# Substitutions in a minibinder against a spinach jasmonate-induced protein homolog

The site on the jasmonate-induced protein homolog of Spinacia oleracea posed a mixed chemical problem: its strands presented methionine, valine, alanine and isoleucine alongside charged and polar residues, which are costly to bury without partners. All structures and binding effects described here were predicted by computation, not measured.

Target sequence: MVQLGEKDKAVLTNKDIKNGGQITAMVVGAIRSSFSQRMRKYKEHSWIGSFMARLPEFINGGDGAVFAHKGSKGAVIYGLEQDASPRPLAWILAWSKPDTLGQPNRVYVEGGTLERILSKGWNEIEEDLDKSGTYSQNYDKESGATITARIQDDSEKVAIIDSTYSINDPGMPWP

Starting binder, 72 residues: MKKKKVSKKFKKELKKMLLKVLYYLLDELKEDPAKTLITMLRILKTFKSFGFDDDFLNKLRKDFEKIIEKYQ

Folding the sequences together gives this model.
């Protein structure tokens, strides 16, 4: 049958949209910082894919950065510079945007000392990412820093990541 | 009042990144430029919450619409 009926067309319409829109999975994201000190990019990694727009070497205090990653899995590590404290802190942001329908998007954050975070292997990070959900939060008790990230399921092919690095609100009044 | 201004550098980097995404989607979804536009609009809507002002985002939207129109 070369031609399909209207009922078949309704079913095929969803399939045709899916097939006609087949692209490599992609994430678009932002990291926003409320730290007074600048953050440095220590590492980046792509398990699957590559960065289309890379994150900057530095994110100034109170500023942000954007990125785009083509492919299913990637990660970045930012942290405070060595002279910022005796034990500078660092944070992992990792994400998964599967090509396969029905598989969930995932985001993972973790904070700790720069030394511990940089010693963590990419396989370990991937294992933690694969157990995470669409929201991830880590609170570092030593510094009072909170890192959060959320990945939104943005219409099949592109997911959007919102990540925030903050320190404990210094008592600024909420109205 | 919570007024955190986005730096000029951050605006420039957002535009640069979104243009790369736009052209990539236009190439990958050649048969469906309307889907590319819808995707870009959803990205802009989300980035509104990051502190970018409406005039800046509206200018980006209009620029994207122009590019998509010419691409066809």
């Amino acid at each position: 049958m070369v031609q399909l009926g209207e009922k078949d067309k309704a079913v095929l319409t969803n399939k045709d949209i899916k097939n006609g829109g087949q692209i490599t999975a992609m994430v678009v994201g932002a990291i926003r910082s409320s730290f007074s000190q600048r953050m440095r990019k220590y590492k980046e990694h792509s398990w699957i894919g590559s960065f289309m727009a890379r994150l900057p070497e530095f994110i100034n205090g109170g500023d942000g950065a954007v990125f785009a990653h083509k492919g299913s899995k990637g990660a970045v590590i930012y942290g405070l510079e060595q002279d910022a404290s005796p034990r500078p802190l660092a944070w992992i942001l990792a994400w998964s945007k599967p090509d396969t329908l029905g598989q969930p998007n995932r985001v993972y954050v973790e904070g700790g000392t720069l030394e511990r975070i940089l010693s963590k292997g990419w396989n370990e990070i991937e294992e933690d990412l694969d157990k995470s959900g669409t929201y991830s939060q880590n609170y570092d008790k030593e510094s009072g820093a909170t890192i959060t990230a959320r990945i939104q399921d943005d219409s099949e092919k592109v997911a959007i990541i919102d990540s925030t690095y903050s320190i404990n609100d210094p008592g600024m009044p909420w109205p | 009042m919570k007024k955190k201004k986005v730096s000029k550098k951050f605006k420039k980097e957002l535009k640069k990144m979104l243009l790369k995404v736009l052209y990539y989607l236009l190439d990958e979804l050649k048969e469906d430029p309307a889907k590319t536009l819808i995707t870009m609009l959803r990205i802009l809507k989300t980035f509104k919450s990051f502190g970018f002002d409406d005039d800046f985002l509206n200018k980006l939207r209009k620029d994207f619409e122009k590019i998509i129109e010419k691409y066809q």

Binder helix 1 laid F10, M17, V21 and Y24 across a surface including target V66, M26 and M52. Helix 2 placed I43, F47 and F50 over target I160, V28 and A30. Each candidate was made from and compared with the reference, the best design so far, and its substitutions were dropped unless it became the new reference. Below, residues belong to the binder unless marked as the target's.

## L14I, L29P and F50L

The calculation strongly disfavored L14I, L29P and F50L. The smaller L50 lost phenylalanine's packing against target A30 and R32, position 29 moved from target I23 to G21, and the binder shifted. Proline, which lacks a backbone hydrogen-bond donor, may also have disturbed helix 1.

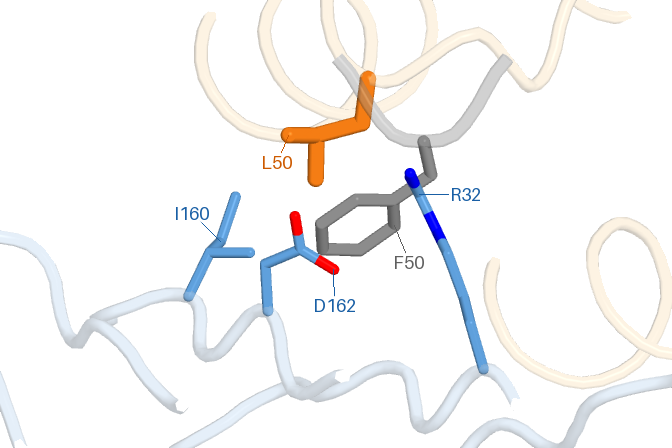
F50L is shown with the old side chain in gray, the new one in orange, and target R32, I160 and D162 in blue. These views use one predicted model apiece and draw its polar contacts as dashes; the discussion ignores those that don't recur across predictions.

## F10L, V21I and E28D

The calculation was essentially indifferent to F10L, V21I and E28D. L10 still covered target G64, A65 and V66, while I21 additionally reached target V28 and A68. The shorter D28 lost target I23, possibly offsetting that gain.

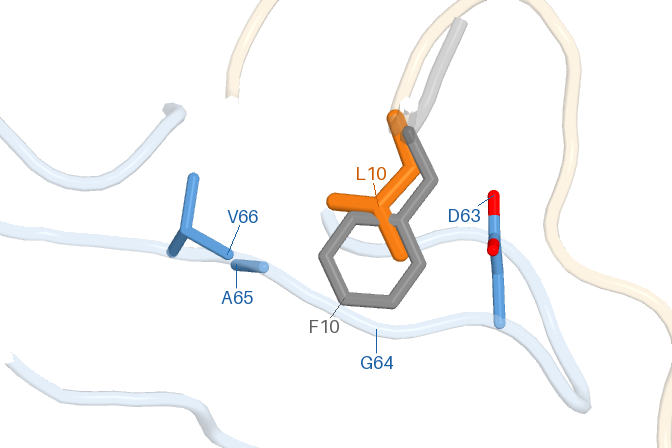
F10L is shown beside target G64, A65 and V66.

## Y24H, K35M, R42K and I43V

Together, Y24H, K35M, R42K and I43V were disfavored. H24 kept tyrosine's partners, but the shorter V43 lost target V28. K42 took over the salt bridge to target E156 from position 35, giving up the one to target D154.

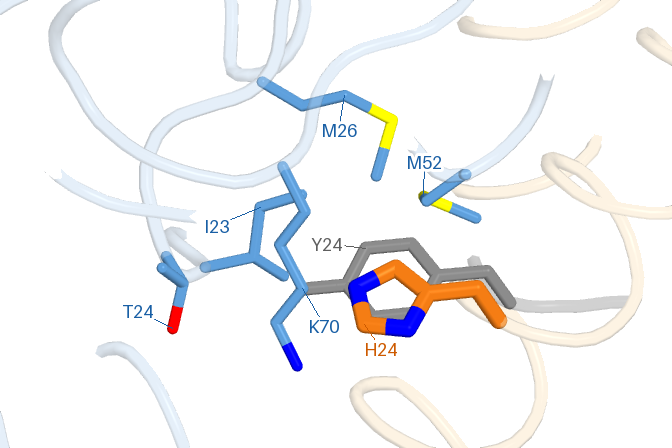
Y24H is shown with target M26, M52 and K70.

## K4Y, M17F and E31N

The candidate carrying K4Y, M17F and E31N was disfavored. F17 touched the same residues as methionine, loop residue Y4 reached target R32 and S34, and position 31 remained unengaged. Although F50 lost target D162, the contacts offered no clear explanation.

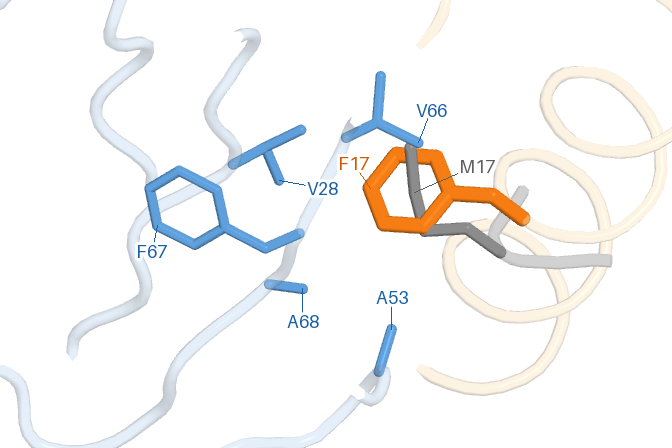
M17F is shown among target V28, A53, V66, F67 and A68.

## K4A, V21I and I43L

The calculation disfavored K4A, V21I and I43L. A4 made no lasting contact, while I21 and L43 both spread over more nonpolar surface, the latter adding target V158. A salt bridge from E31 to target K157 appeared as that from K35 to target E156 disappeared. Broader packing was evidently insufficient.

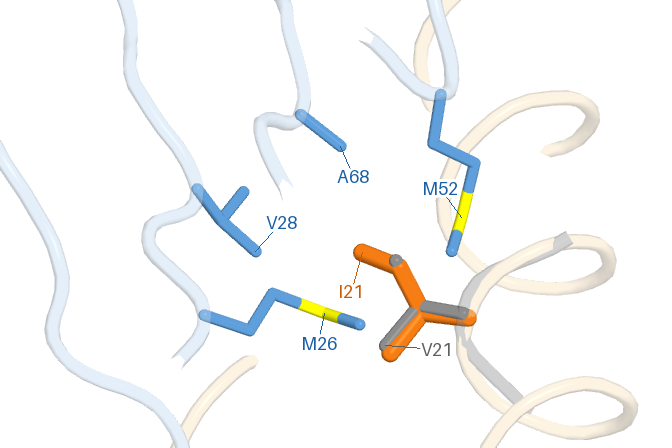
V21I is shown with target M26, V28, M52 and A68.

## K4R, E28K and K35G

K4R, E28K and K35G were, as a set, neither favored nor disfavored. R4 reached target G62, and K28 retained target I23. Glycine removed the salt bridge to target E156, suggesting that this pairing was dispensable.

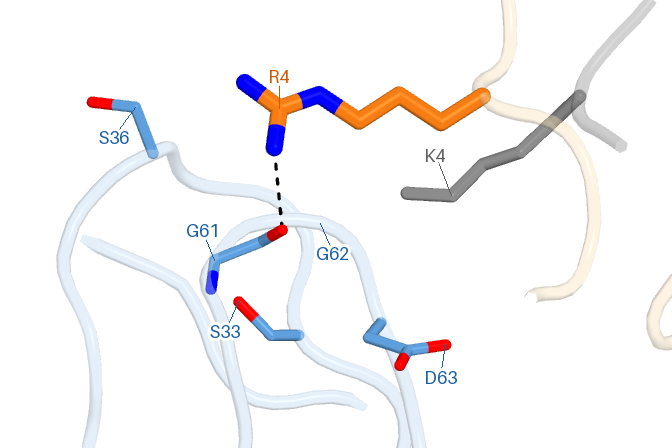
K4R is shown near target S33, G62 and D63.

## E13R, L14K and M17L

Combining E13R, L14K and M17L in helix 1 was strongly disfavored. R13 only grazed target P56, and L17 lost target V28, A53 and A68. The binder shifted and F10 left its patch, perhaps because K14 brought charge beside the nonpolar target V66.

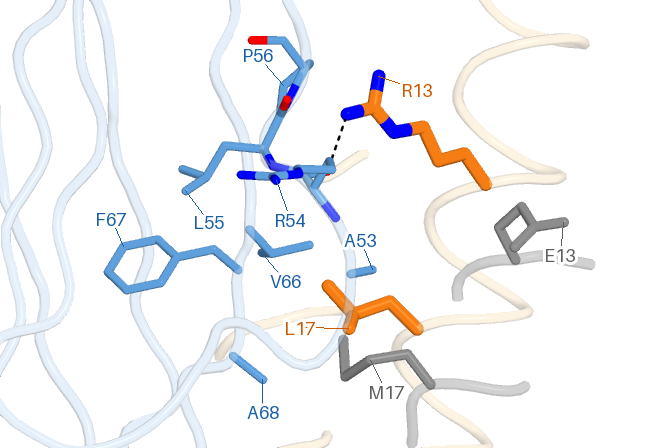
M17L and E13R are shown with target A53, P56, V66 and F67.

## E28G, R42E and I43Y

The calculation strongly disfavored E28G, R42E and I43Y. Charge reversal at 42 removed the salt bridge to target D154 and may have repelled that acidic loop. The bulky Y43 exchanged target V28 for V158, and G28 lost target I23.

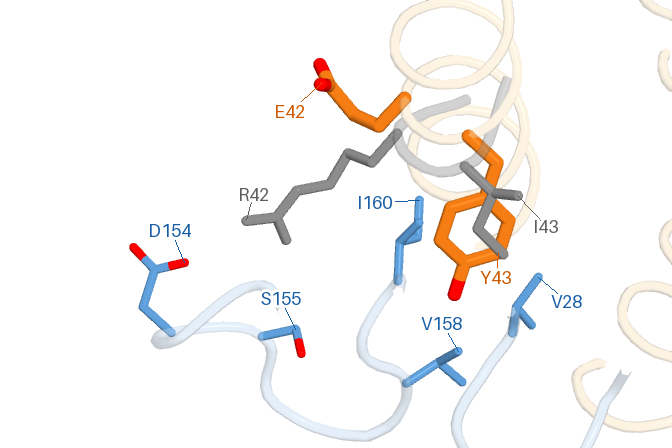
I43Y and R42E are shown with target V28, D154, V158 and I160.

## K3N, L29E and K35Y

K3N, L29E and K35Y were favored by the calculation, and all three entered the reference. Y35 replaced the salt bridge to target E156 with packing and a hydrogen bond. Position 29 left target I23 to graze target T24, while position 3 stayed unengaged. The binder shifted and E31 paired with target K157, so repositioning may have contributed.

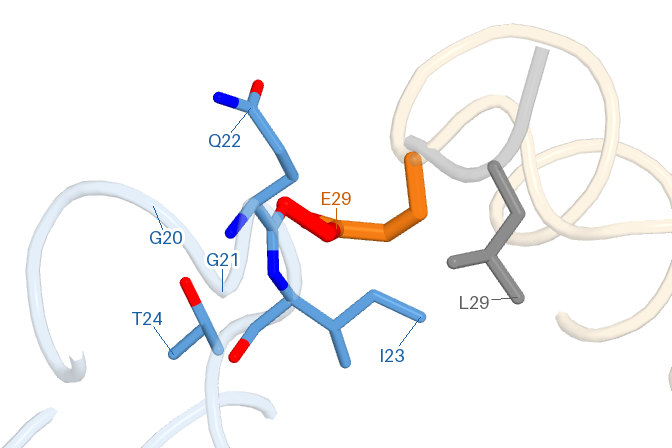
L29E is shown beside target I23 and T24.

## S7R, Y24L, E29M and T39Y

Against the new reference, S7R, Y24L, E29M and T39Y were strongly disfavored. R7 formed a salt bridge with target D63, M29 rested against target T24, and Y39 kept target V158. However, L24 lost target K70 and Y35 lost its hydrogen bond, which may have outweighed the gains.

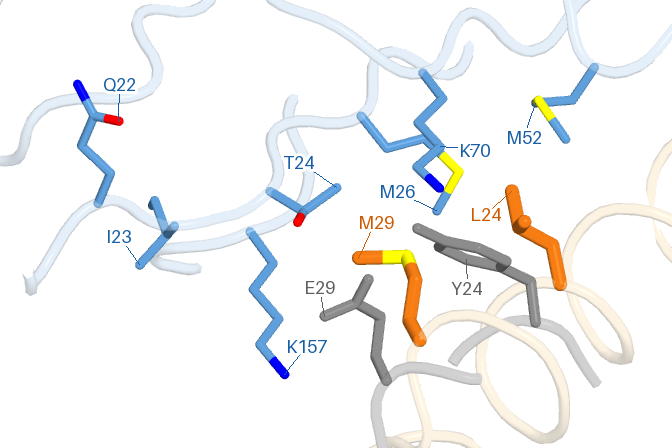
Y24L and E29M are shown with target T24, M26, M52 and K70.

## E13G, M17A, T46H and F50Y

The calculation favored E13G, M17A, T46H and F50Y, making this candidate the reference. H46 and Y50 each gained a hydrogen bond to target D162 while retaining target I160 and A30, respectively. Polar rings plausibly suited this boundary between nonpolar and charged surface. In helix 1, G13 still only brushed target V66, which became A17's sole partner, but K9 reached target P56 and the F58 backbone, and L18 met target V28. Smaller side chains may have let the helix settle differently, although no substitution was tested alone.

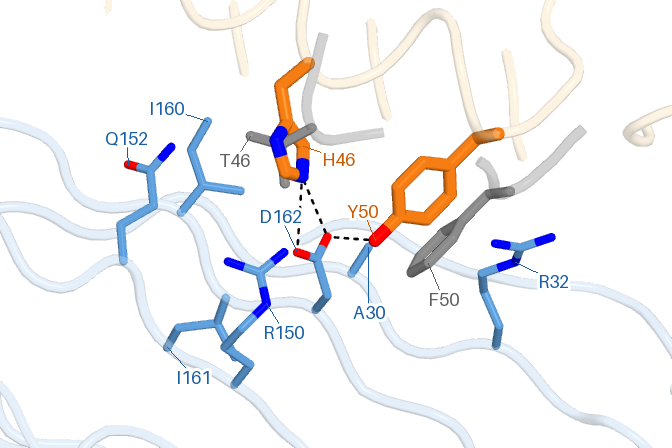
F50Y and T46H are shown with target A30, R32, I160 and D162.

## F10H, E31L and R42Y

Introducing F10H, E31L and R42Y was disfavored. H10 gained a hydrogen bond to the target A65 backbone but lost target V66, and L31 could not form the salt bridge to target K157. Hydrogen bonds from Y42 to target Q152 and D154 apparently did not compensate.

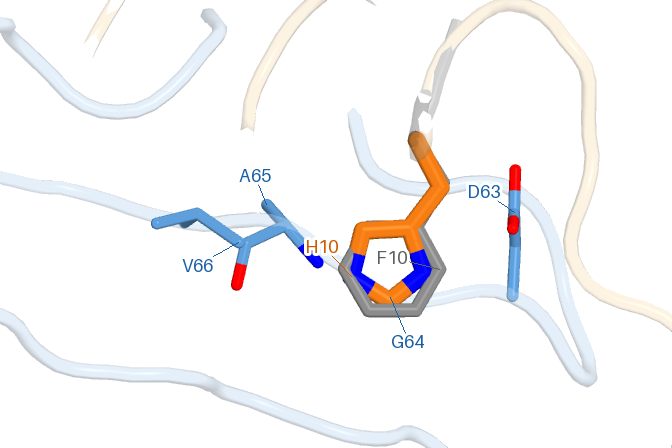
F10H is shown beside target G64, A65 and V66.

## L14V, L18I and F47M

L14V, L18I and F47M were disfavored by the calculation. V14 kept target V66, but I18 lost target V28, and M47 gave up the ring's packing across target V28, A30 and I160. All remained nonpolar, suggesting that shape mattered.

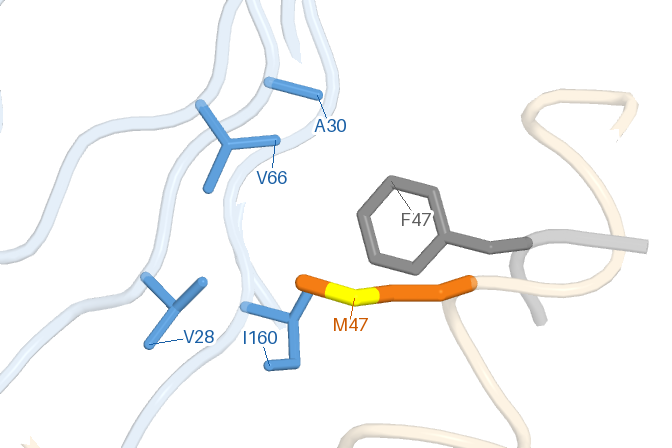
F47M is shown with target V28, A30, V66 and I160.

## S7K, F10L and G13V

The calculation strongly disfavored S7K, F10L and G13V. K7 lost the hydrogen bond to target D63, L10 retained only target A65, and K9 detached as V13 met target V66. Because F10L had been tolerated earlier, the accompanying substitutions or the changed reference probably contributed.

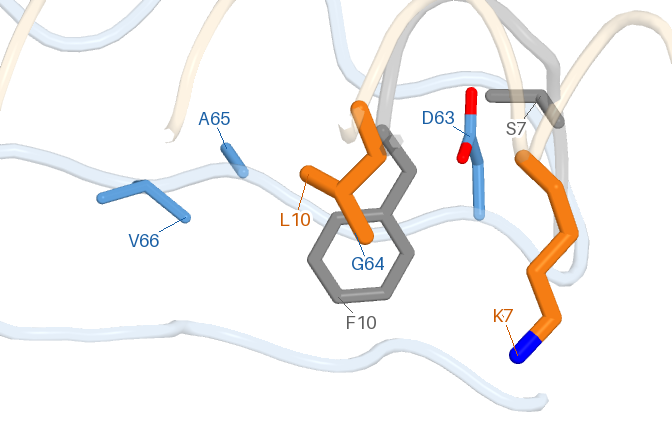
F10L and S7K are shown with target D63, G64, A65 and V66.

## F10Y, A17F and I43V

The set F10Y, A17F and I43V was strongly disfavored. Y10 added target D63 and F17 added target A53, F67 and A68, but V43 lost target V158 and H46 lost its hydrogen bond. Extra bulk on helix 1 may have compromised the seating of helix 2.

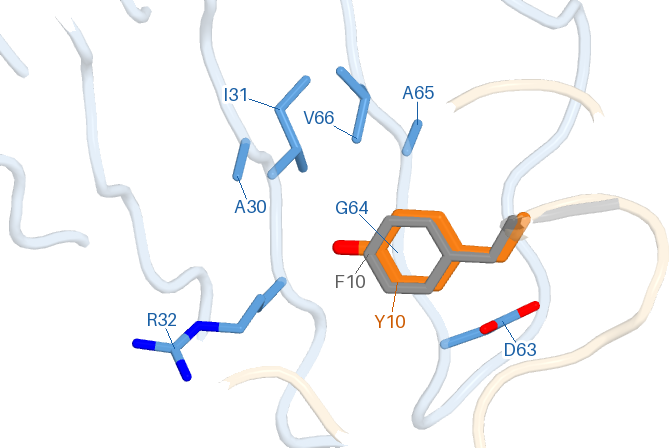
F10Y is shown near target D63, G64, A65 and V66.

## G13A, A17G, K20R and I43V

With G13A, A17G, K20R and I43V, the candidate was strongly disfavored. Packing against target V66 passed from position 17 to 13, and position 20 exchanged target M52 for A53. V43 again lost target V158, while F47 lost target I160. Glycine may also have loosened helix 1.

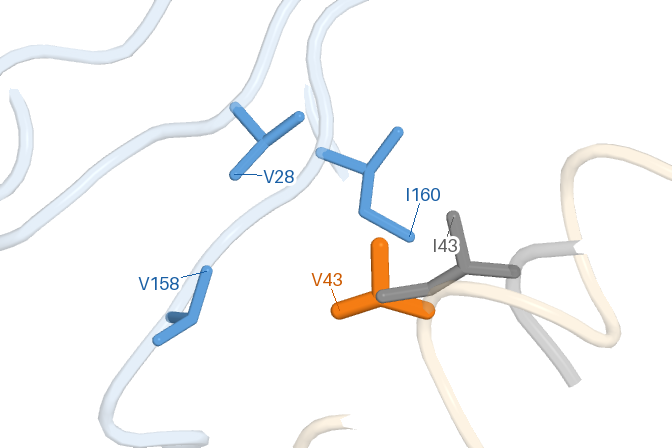
I43V is shown with target V28, V158 and I160.

## F10W, L14V, E29R and R42D

The calculation disfavored F10W, L14V, E29R and R42D. In a shifted pose, W10 traded target V66 for R32, while V14 kept its partner. R29 lost glutamate's salt bridges to target K15 and K157, and D42 lost target Q152, E156 and V158. Both reversals probably mismatched the local charges.

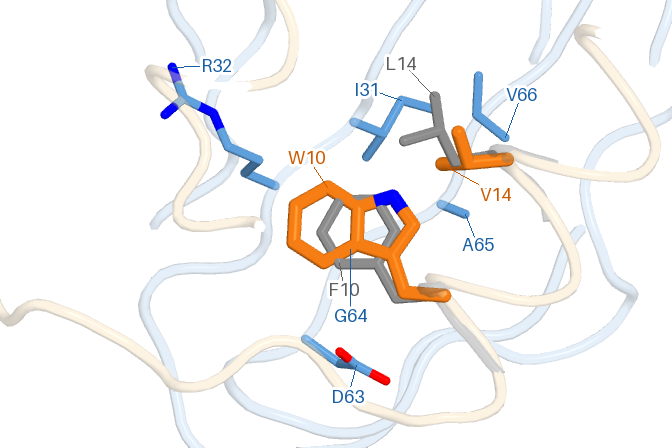
F10W and L14V are shown with target R32, G64, A65 and V66.

## L25K, Y35H, I43P and F47H

L25K, Y35H, I43P and F47H were strongly disfavored by the calculation. K25 brought positive charge near target K157, H47 lost phenylalanine's packing, and H35 moved to target V11 and T13 as the binder shifted. Proline probably distorted helix 2.

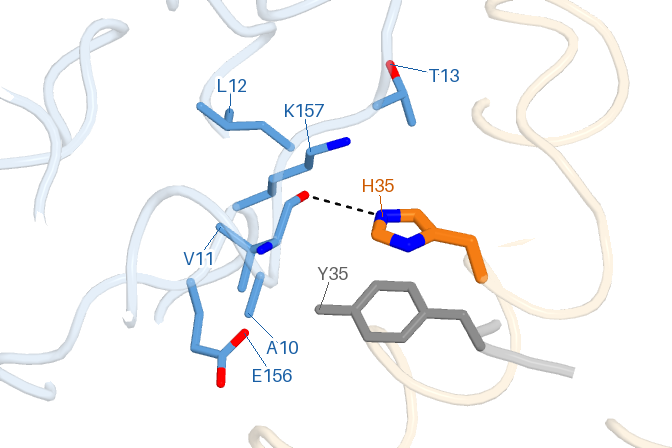
Y35H is shown with target V11, T13 and E156.

## The resulting design and the preferences of the site

The best design combined K3N, L29E and K35Y with E13G, M17A, T46H and F50Y. It was strongly favored over the start, and its interface was predicted with confidence.

Final sequence: MKNKKVSKKFKKGLKKALLKVLYYLLDEEKEDPAYTLITMLRILKHFKSYGFDDDFLNKLRKDFEKIIEKYQ

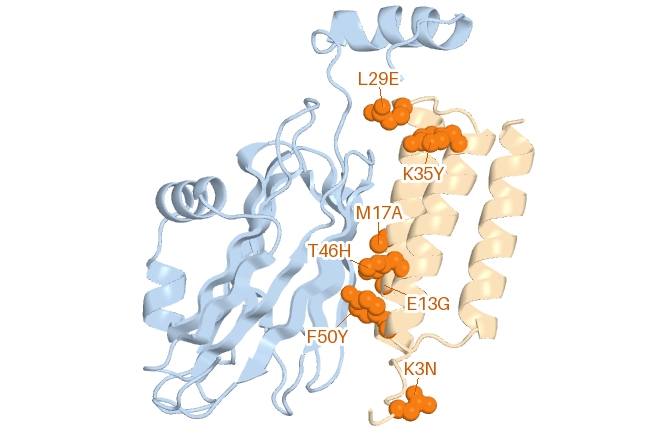
The final complex is shown with the target in pale blue, the binder in pale orange, and side chains differing from the start as orange spheres.

Because substitutions came in groups, preferences at single positions remained inferences. The predictions favored a closely fitted nonpolar core: F10 and L14 at target V66, L18 and F47 at target V28, I43 across target V158 and I160, and aromatic Y24 over target M26, M52 and K70. Small residues at 13 and 17 suited this arrangement.

Around the core, the predictions favored hydrogen-bonding rings at 46 and 50 beside target D162, acids at 29 and 31 near target K157, serine at 7 by target D63, and arginine at 42 by target Q152 and E156. They disfavored candidates that put proline in a helix, introduced charge at 14 or 25, made position 42 acidic, or replaced Y24, I43 or F47, even when new contacts appeared.